Mutating a minibinder against the LeuA allosteric domain

The target is the allosteric (dimerisation) domain of a protein annotated as 2-isopropylmalate synthase, LeuA, from the Terrabacteria group of bacteria.

Target sequence: MSGRLKLDEVSCEVQDGRLRARVLLSKAGLAHIGLANGLLPEATCERVIAQATINAVRMFTVFAGANHHVVLHDLDIVTSPSARTVLVSLRMGQGEESRFLSGSAAIGDETSFATARAVLDGLNRQLEGLLN

The starting design is an 87-residue minibinder: NLSRFFYLEIPFADFGDVDPDDKKMVKEFIEGTKKALKRFAKQFGIKKVTVKDAVIEENGKKSALFKVKGDDAKLIQNLKKRLKVNN

Predicted starting complex, target first:
């Protein structure tokens, strides 16, 4: 069985001042949809996509018997001479046992996919054995 | 004597950031979760499974409620034990 989550779909729709993000993840024949919304102007598609990605991963952890608490702490887009990169920081766990994780992904053609990949980059190692 | 079904409650606020007043979003969350439950149950060895859904409200919080029923009571109860929604 594959040990990594696959990113099948990422979208963000804007309508009537609202953002609606959808992320579809799959592994080993099981797929989970992650959804999130936000209100303009405070929300951005990147942050709402990151939230939707977290929500999809959380559903995988529920089905694995764990239900890990994960929240988006911060998201930024960094430009260097050679690349544009989505950086995310995540908080996993609760209370004093919580820890920060970081993930990144280079932006190719679409920032939306890079955003979801950055979240997965931050989470995959910590969840790899659990999601089997 | 073992029950052939269980209920799974998923609060919209905890697992989807789904606006319960956005009927399109609620429908998408429910249909996606039903598909996942059916696929997981079959991977768990349950040959016939049905999933019914409802939207419920408790203490001002709205949730999706799923009734998962199958043809093998022991496997259904084992499936219930595998799923962990509450923190």
């Amino acid at each position: 069985m594959s040990g990594r989550l696959k990113l099948d779909e990422v979208s963000c729709e804007v309508q009537d001042g609202r953002l609606r993000a959808r992320v579809l993840l799959s592994k080993a024949g099981l797929a989970h949809i992650g959804l999130a919304n936000g209100l303009l102007p405070e929300a951005t598609c990147e942050r709402v996509i990151a939230q939707a990605t977290i929500n999809a991963v959380r559903m995988f952890t529920v089905f694995a018997g764990a239900n890990h608490h994960v929240v988006l702490h911060d998201l930024d887009i960094v430009t260097s001479p050679s690349a544009r990169t989505v950086l995310v920081s995540l908080r996993m766990g609760q209370g004093e046992e919580s820890r920060f994780l970081s993930g990144s992904a280079a932006i190719g053609d679409e920032t939306s996919f890079a955003t979801a990949r950055a979240v997965l980059d931050g989470l995959n190692r910590q969840l790899e054995g659990l999601l089997n | 004597n073992l029950s052939r079904f269980f209920y799974l409650e998923i609060p919209f606020a905890d697992f989807g950031d789904v606006d319960p007043d956005d009927k399109k979003m609620v429908k998408e969350f429910i249909e996606g979760t039903k598909k996942a439950l059916k696929r997981f149950a079959k991977q768990f060895g349950i040959k016939k499974v049905t999933v019914k859904d409802a939207v419920i409200e408790e203490n001002g919080k709205k949730s999706a409620l799923f009734k998962v029923k199958g043809d093998d009571a022991k496997l259904i109860q084992n499936l219930k034990k595998r799923l962990k929604v509450n923190n």

The site spans a strand surface and a neighbouring helix of the target. The strands present Arg18, Arg20 and Arg22 beside the nonpolar Leu30, Ile33 and Leu35, while the helix presents Asn55, Arg58, Met59, Val62 and Phe63.

All structures here are predictions, and every effect on binding is computed from them rather than measured. Each candidate carries mutations in the binder and is compared with the parent, the best design so far. Mutations are carried forward only when a candidate becomes the new parent.

1. With A36S and R39E, computed binding goes up. Both lie in the binder's first helix. Ser36 keeps the alanine's contact with target Phe63, and its hydroxyl adds hydrogen bonds to target His32 and the Ala31 backbone. Glu39 rests against target Leu30, which the arginine only grazed. Either mutation could explain the gain, and this candidate becomes the parent.

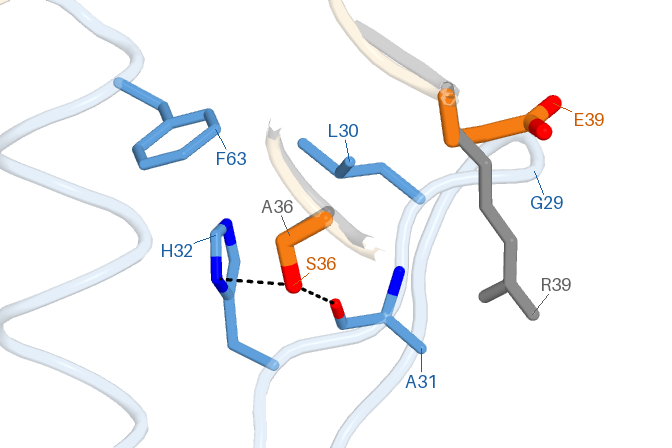
A36S and R39E near target Leu30, Ala31, His32 and Phe63, with old side chains in gray, new ones in orange and target residues in blue. In every panel, a dashed line is a polar contact in that particular model; the discussion ignores those that don't recur across predictions.

2. L83W makes a far poorer predicted binder. Leu83, in the second helix, sits against target Phe63. Tryptophan reaches target Val62 as well, but binder Lys84 and Val85 lose their backbone hydrogen bonds to target Val62 and Asn67. The bulky ring probably displaces the binder's tail.

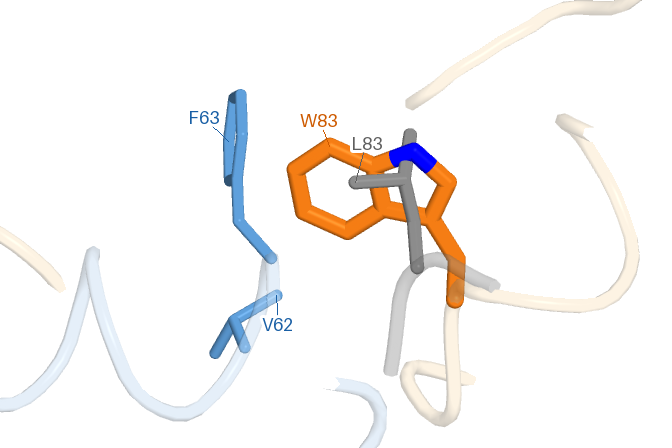
L83W beside target Val62 and Phe63.

3. Predicted affinity is about the same with D17T and N86T. In the loop before the first helix, Thr17 trades the aspartate's contact with target Ala36 for a hydrogen bond to the target's Asn37 backbone and a contact with its Gln51. Position 86, in the tail, only brushes target Asn67 before and after.

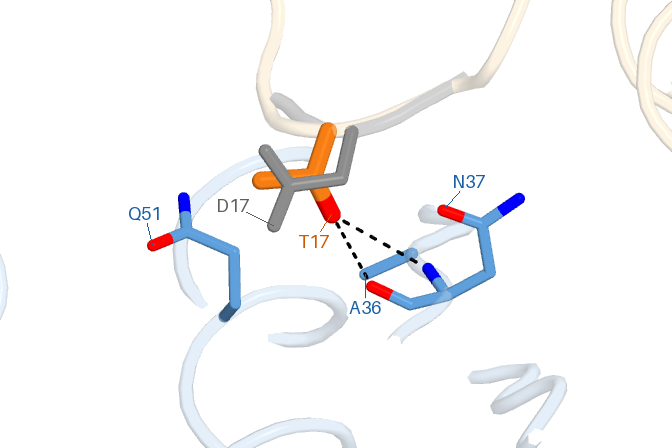
D17T with target Ala36, Asn37 and Gln51.

4. D19Q and D22Q leave computed binding essentially unchanged. These loop aspartates form salt bridges with target Arg18 and Arg20, respectively, and the neutral glutamines lose both. Binder Phe29 gains a contact with target Met59. The bridges seem dispensable, perhaps because water competes well for exposed charges.

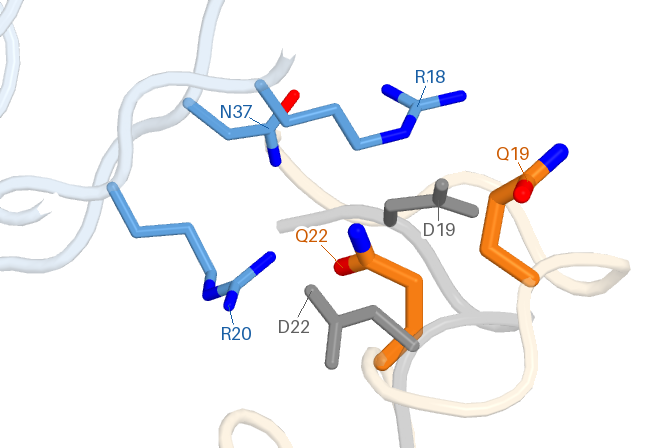
D19Q and D22Q with target Arg18, Arg20 and Asn37.

5. Combining D22T with Q43R sends computed binding sharply down. Thr22 loses the salt bridge to target Arg20, while Arg43, in the first helix, keeps the glutamine's hydrogen bond to the target's Ala28 backbone. The binder shifts, pulling its Asp14 and Phe15 away from target Arg58. This pair alone cannot show which mutation is responsible.

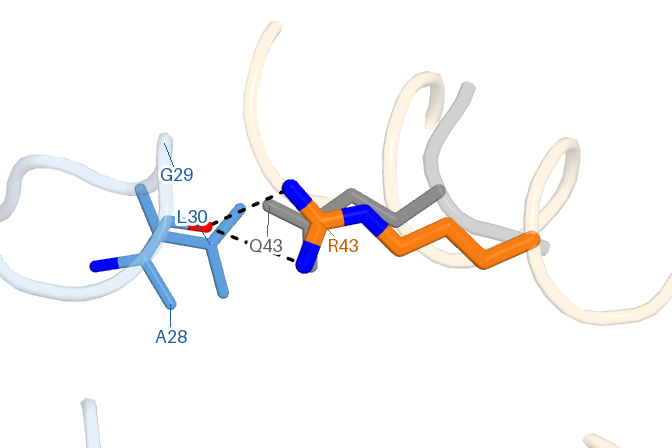
Q43R near target Ala28, Gly29 and Leu30.

6. The candidate with D17P and F40Y matches the parent in predicted affinity. Pro17 makes only glancing contacts in place of the aspartate's with target Ala36. Tyr40, in the first helix, stays against target Leu30 and Phe63 and adds a hydrogen bond to the latter's backbone. Binder Glu28 loses contact with target Ile33 and Leu35, so gains and losses may cancel.

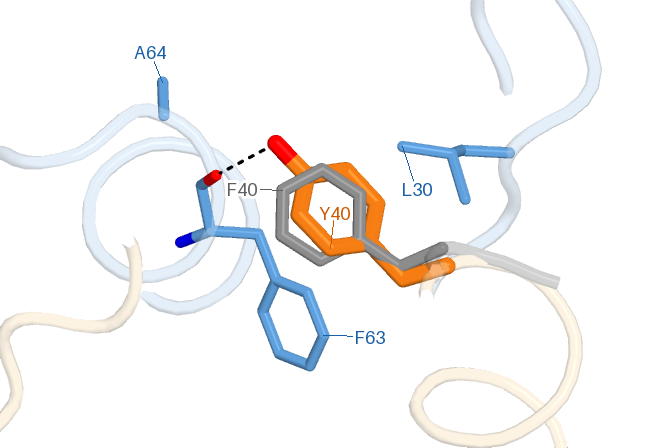
F40Y with target Leu30, Phe63 and Ala64.

7. Predicted affinity is lower with R82Y and K84I. Arg82, in the second helix, hydrogen-bonds to the target backbone at Phe63 and Gly65, and Lys84, just beyond it, does so at Val62 and Asn67. Tyr82 only skims this region and Ile84 has no lasting contact. The nonpolar bulk seems to suit this end of the target helix poorly, though the two effects cannot be separated.

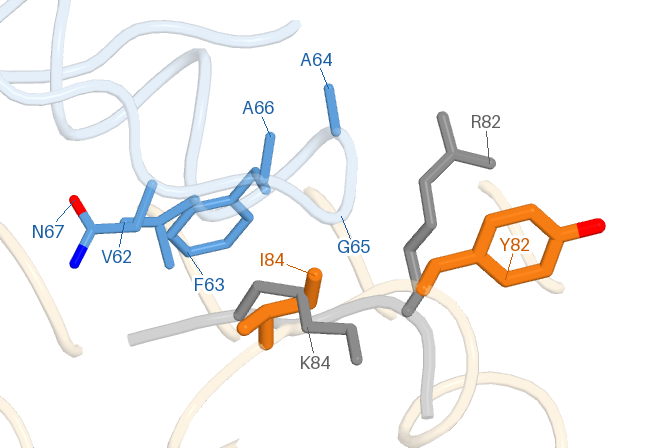
R82Y and K84I beside target residues Val62 to Asn67.

8. D22T alone gives a much poorer predicted binder. A hydrogen bond replaces the salt bridge to target Arg20, and the binder shifts again, with its Asp14 and Phe15 losing contacts to target Arg58. This mutation is enough to account for candidate 5. Since glutamine was tolerated here, threonine's branched shape is a likelier cause than the lost charge.

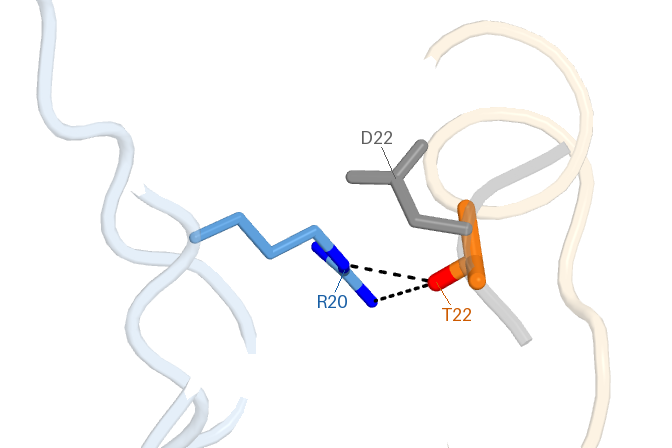
D22T beside target Arg20, with the old binder laid onto the new pose.

9. Computed binding goes down with I10Y and D22E. Tyr10, in the first strand, presses more fully against target Met59 than isoleucine did, and Glu22 preserves the bridge to target Arg20. However, binder Phe15 leaves target Arg58, and binder Glu28 leaves target Ile33 and Leu35. Either larger side chain might disturb the surrounding fit.

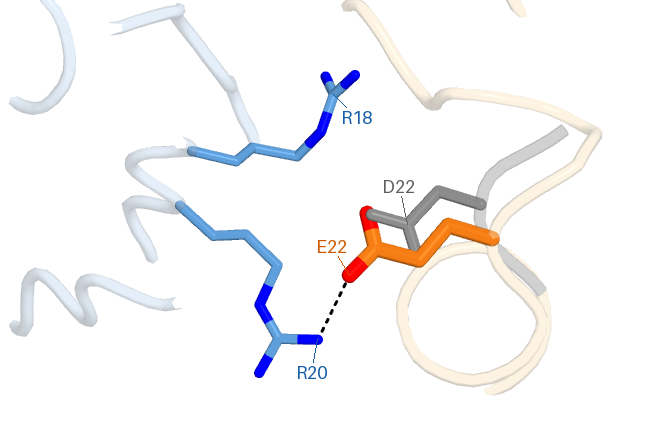
D22E with target Arg18 and Arg20.

10. D19Q together with F29V makes predicted affinity far lower. Gln19 again loses the bridge to target Arg18. Val29, in the first helix, contacts target Leu35 more closely than phenylalanine did, but binder Phe15 loses target Arg58 and Val62. Because D19Q was tolerated in candidate 4, suspicion falls on removing the ring of Phe29, which may support the binder's loop.

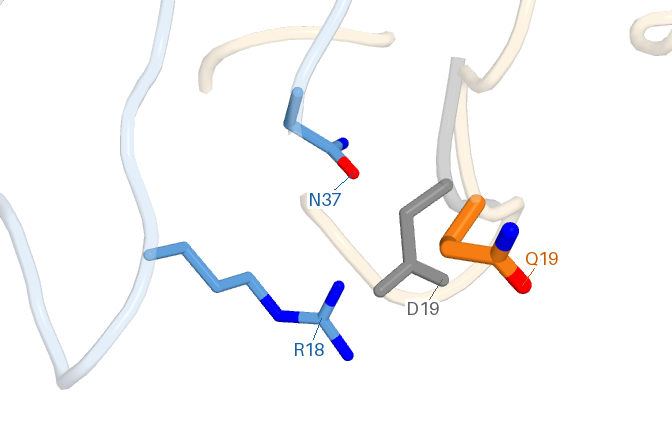
D19Q near target Arg18 and Asn37.

11. E28V and L37I, both in the first helix, yield a poorer predicted binder. Glu28 pairs with target Arg22 while its carbon chain lies across target Ile33 and Leu35; valine retains only the Leu35 contact. Ile37 hardly reaches target Phe63, which leucine met directly. Both new residues branch close to the backbone, which helices generally disfavor, and either could contribute.

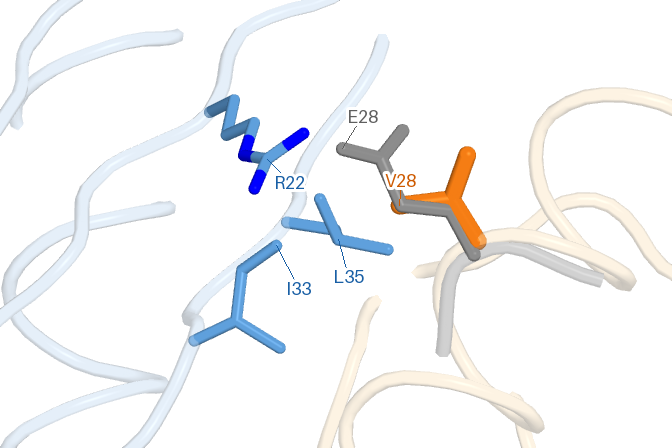
E28V with target Arg22, Ile33 and Leu35.

12. Computed binding falls steeply with M25R and L37F. Met25, in the first helix, spreads over target Arg20, Leu35, Ala36 and Asn37. Arginine adds hydrogen bonds there but brings positive charge close to target Arg20. Phe37 keeps the leucine's contact with target Phe63, yet binder Arg82 loses its hold on target Phe63 and Ala64. Repulsion and crowding are both plausible causes.

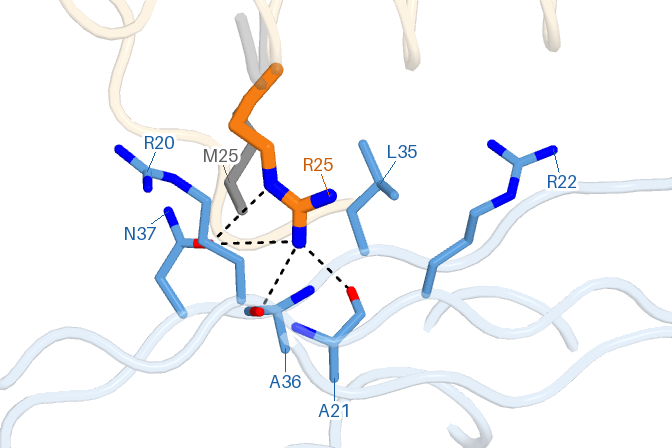
M25R among target Arg20, Ala21, Leu35, Ala36 and Asn37.

13. With F29P and L83I, predicted affinity is much lower. Pro29 moves closer to target Leu35, and Ile83 still meets target Phe63. As in candidate 10, binder Phe15 loses target Arg58 and Val62. That again points toward position 29, where proline could also distort the helix, although L83I may share the blame.

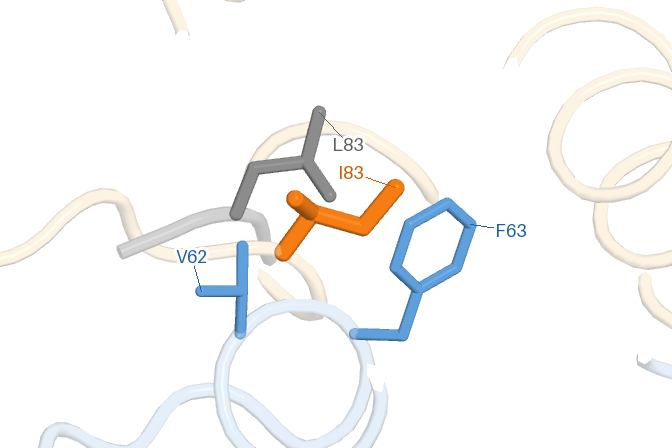
L83I beside target Val62 and Phe63.

14. Q43Y brings a large drop in computed binding. Tyrosine loses the glutamine's hydrogen bond to the target's Ala28 backbone and finds no stable partner. Binder Ser36 and Glu39 also let go of target His32 and Leu30, respectively. A flexible hydrogen-bond donor apparently suits this spot better than a rigid ring.

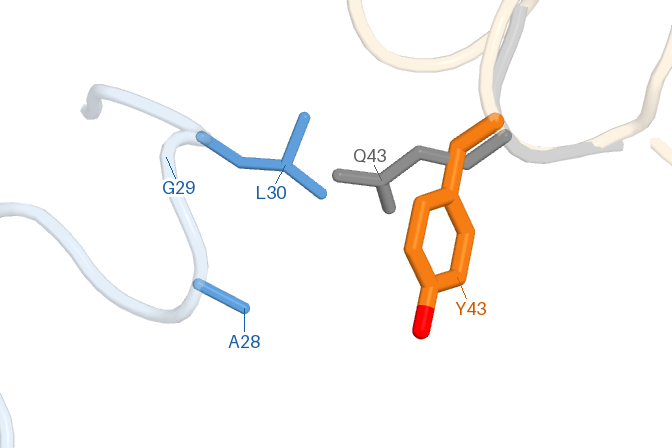
Q43Y near target Ala28, Gly29 and Leu30.

15. The K24H and R82S candidate is a poorer predicted binder. His24, in the first helix, loses the lysine's salt bridge to target Glu13. Ser82 keeps the backbone hydrogen bond with target Gly65 but is too short to reach target Phe63 and Ala64 as arginine did. Either loss could matter.

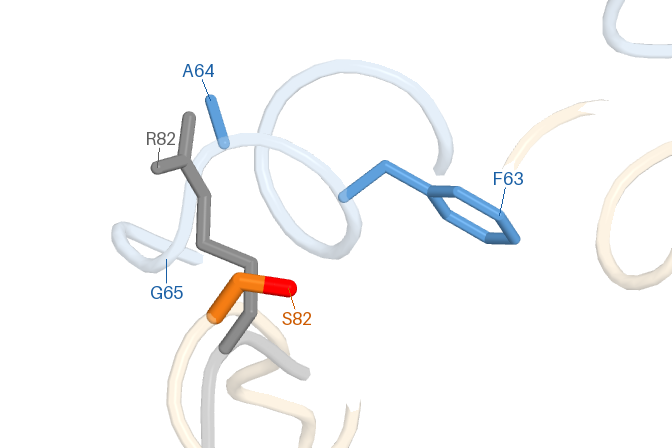
R82S with target Phe63, Ala64 and Gly65.

16. R82M by itself lowers predicted affinity. Like serine, methionine retains only the backbone bond with target Gly65, so length alone does not replace arginine. A positive hydrogen-bond donor probably suits the exposed carbonyls at the end of the target helix.

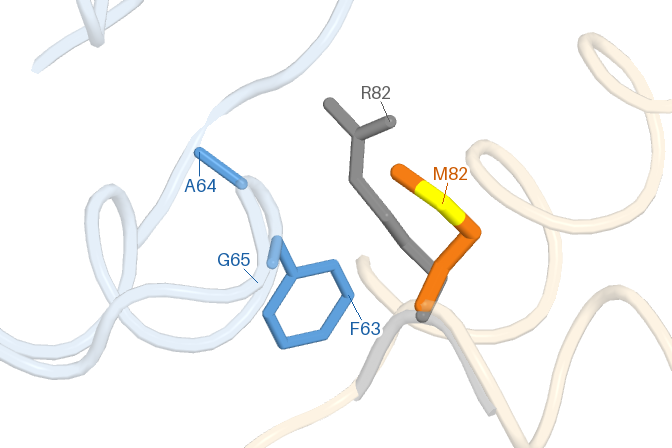
R82M with target Phe63, Ala64 and Gly65.

17. D17G makes a better predicted binder. Glycine gives up the aspartate's contact with target Ala36 and forms a backbone-to-backbone hydrogen bond with target Asn37. Binder Asp14 gains a bond to target Asn67 and binder Phe15 reaches target Asn55, although a few contacts lapse, including binder Arg82's bond to target Phe63. Since candidates with threonine or proline here gained nothing, glycine's backbone freedom may let the loop settle. This becomes the parent.

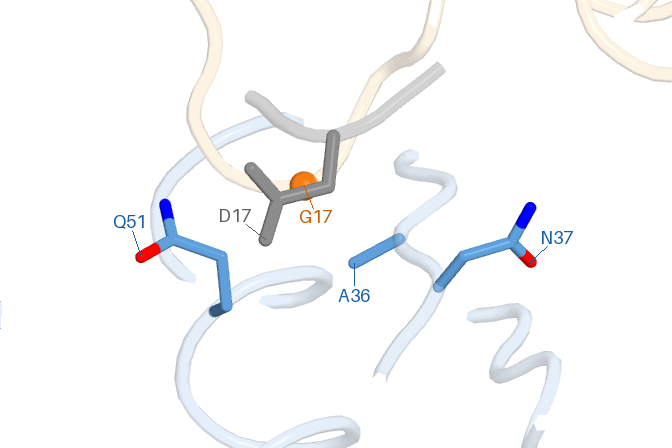
D17G with target Ala36, Asn37 and Gln51.

18. Adding F6L and G16K makes computed binding go up. Lys16 keeps the glycine's backbone hydrogen bond to target Asn55 and lays its side chain against target Gln51, while binder Val18 gains contact with target Leu35. Position 6, in the first strand, has no persistent target contact with either residue. Lys16 offers the more direct explanation, but an indirect effect of Leu6 remains possible. Both are kept.

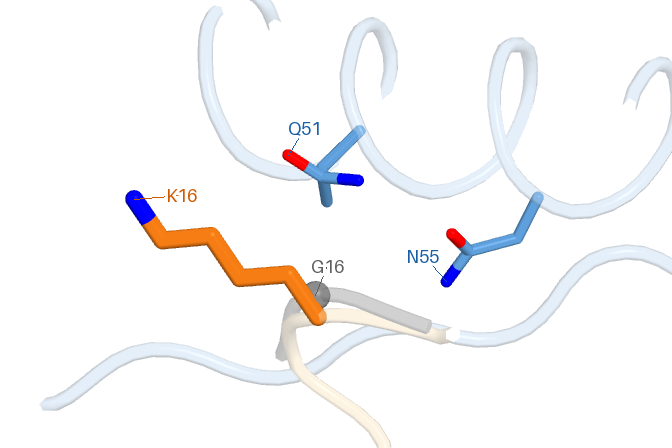
G16K with target Gln51 and Asn55.

The best design overall is candidate 18, which carries F6L, G16K, D17G, A36S and R39E. It is a far better predicted binder than the starting design, and its interface is modelled with confidence.

Final sequence: NLSRFLYLEIPFADFKGVDPDDKKMVKEFIEGTKKSLKEFAKQFGIKKVTVKDAVIEENGKKSALFKVKGDDAKLIQNLKKRLKVNN

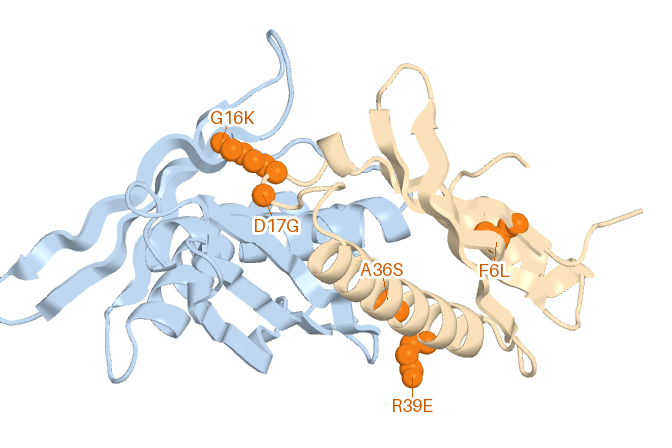
The final complex, with the target in pale blue, the binder in pale orange and side chains that differ from the start as orange spheres.

For this target, the predictions favor a binder loop seated against the target helix. Binder Asp14 and Phe15 engage target Arg58, glycine at 17 bonds to the target's Asn37 backbone, and lysine fits at 16. Several of the largest predicted losses coincide with this loop leaving target Arg58.

They also favor nonpolar cover for target Phe63 from binder Leu37, Phe40 and Leu83, and for target Leu35 from binder Val18 and Met25, with Phe29 retained near target Met59. Around these patches, the preferred binder residues are polar: a small hydroxyl at 36, glutamate at 28 facing target Arg22, glutamine at 43 and arginine at 82. The salt bridges from binder positions 19 and 22 appear less important.

The predictions argue against threonine at binder position 22, tyrosine at 43, tryptophan at 83 and methionine at 82. Less certainly, since these mutations came in pairs, they discourage removing the ring at 29 or placing positive charge at 25, next to the target's arginines.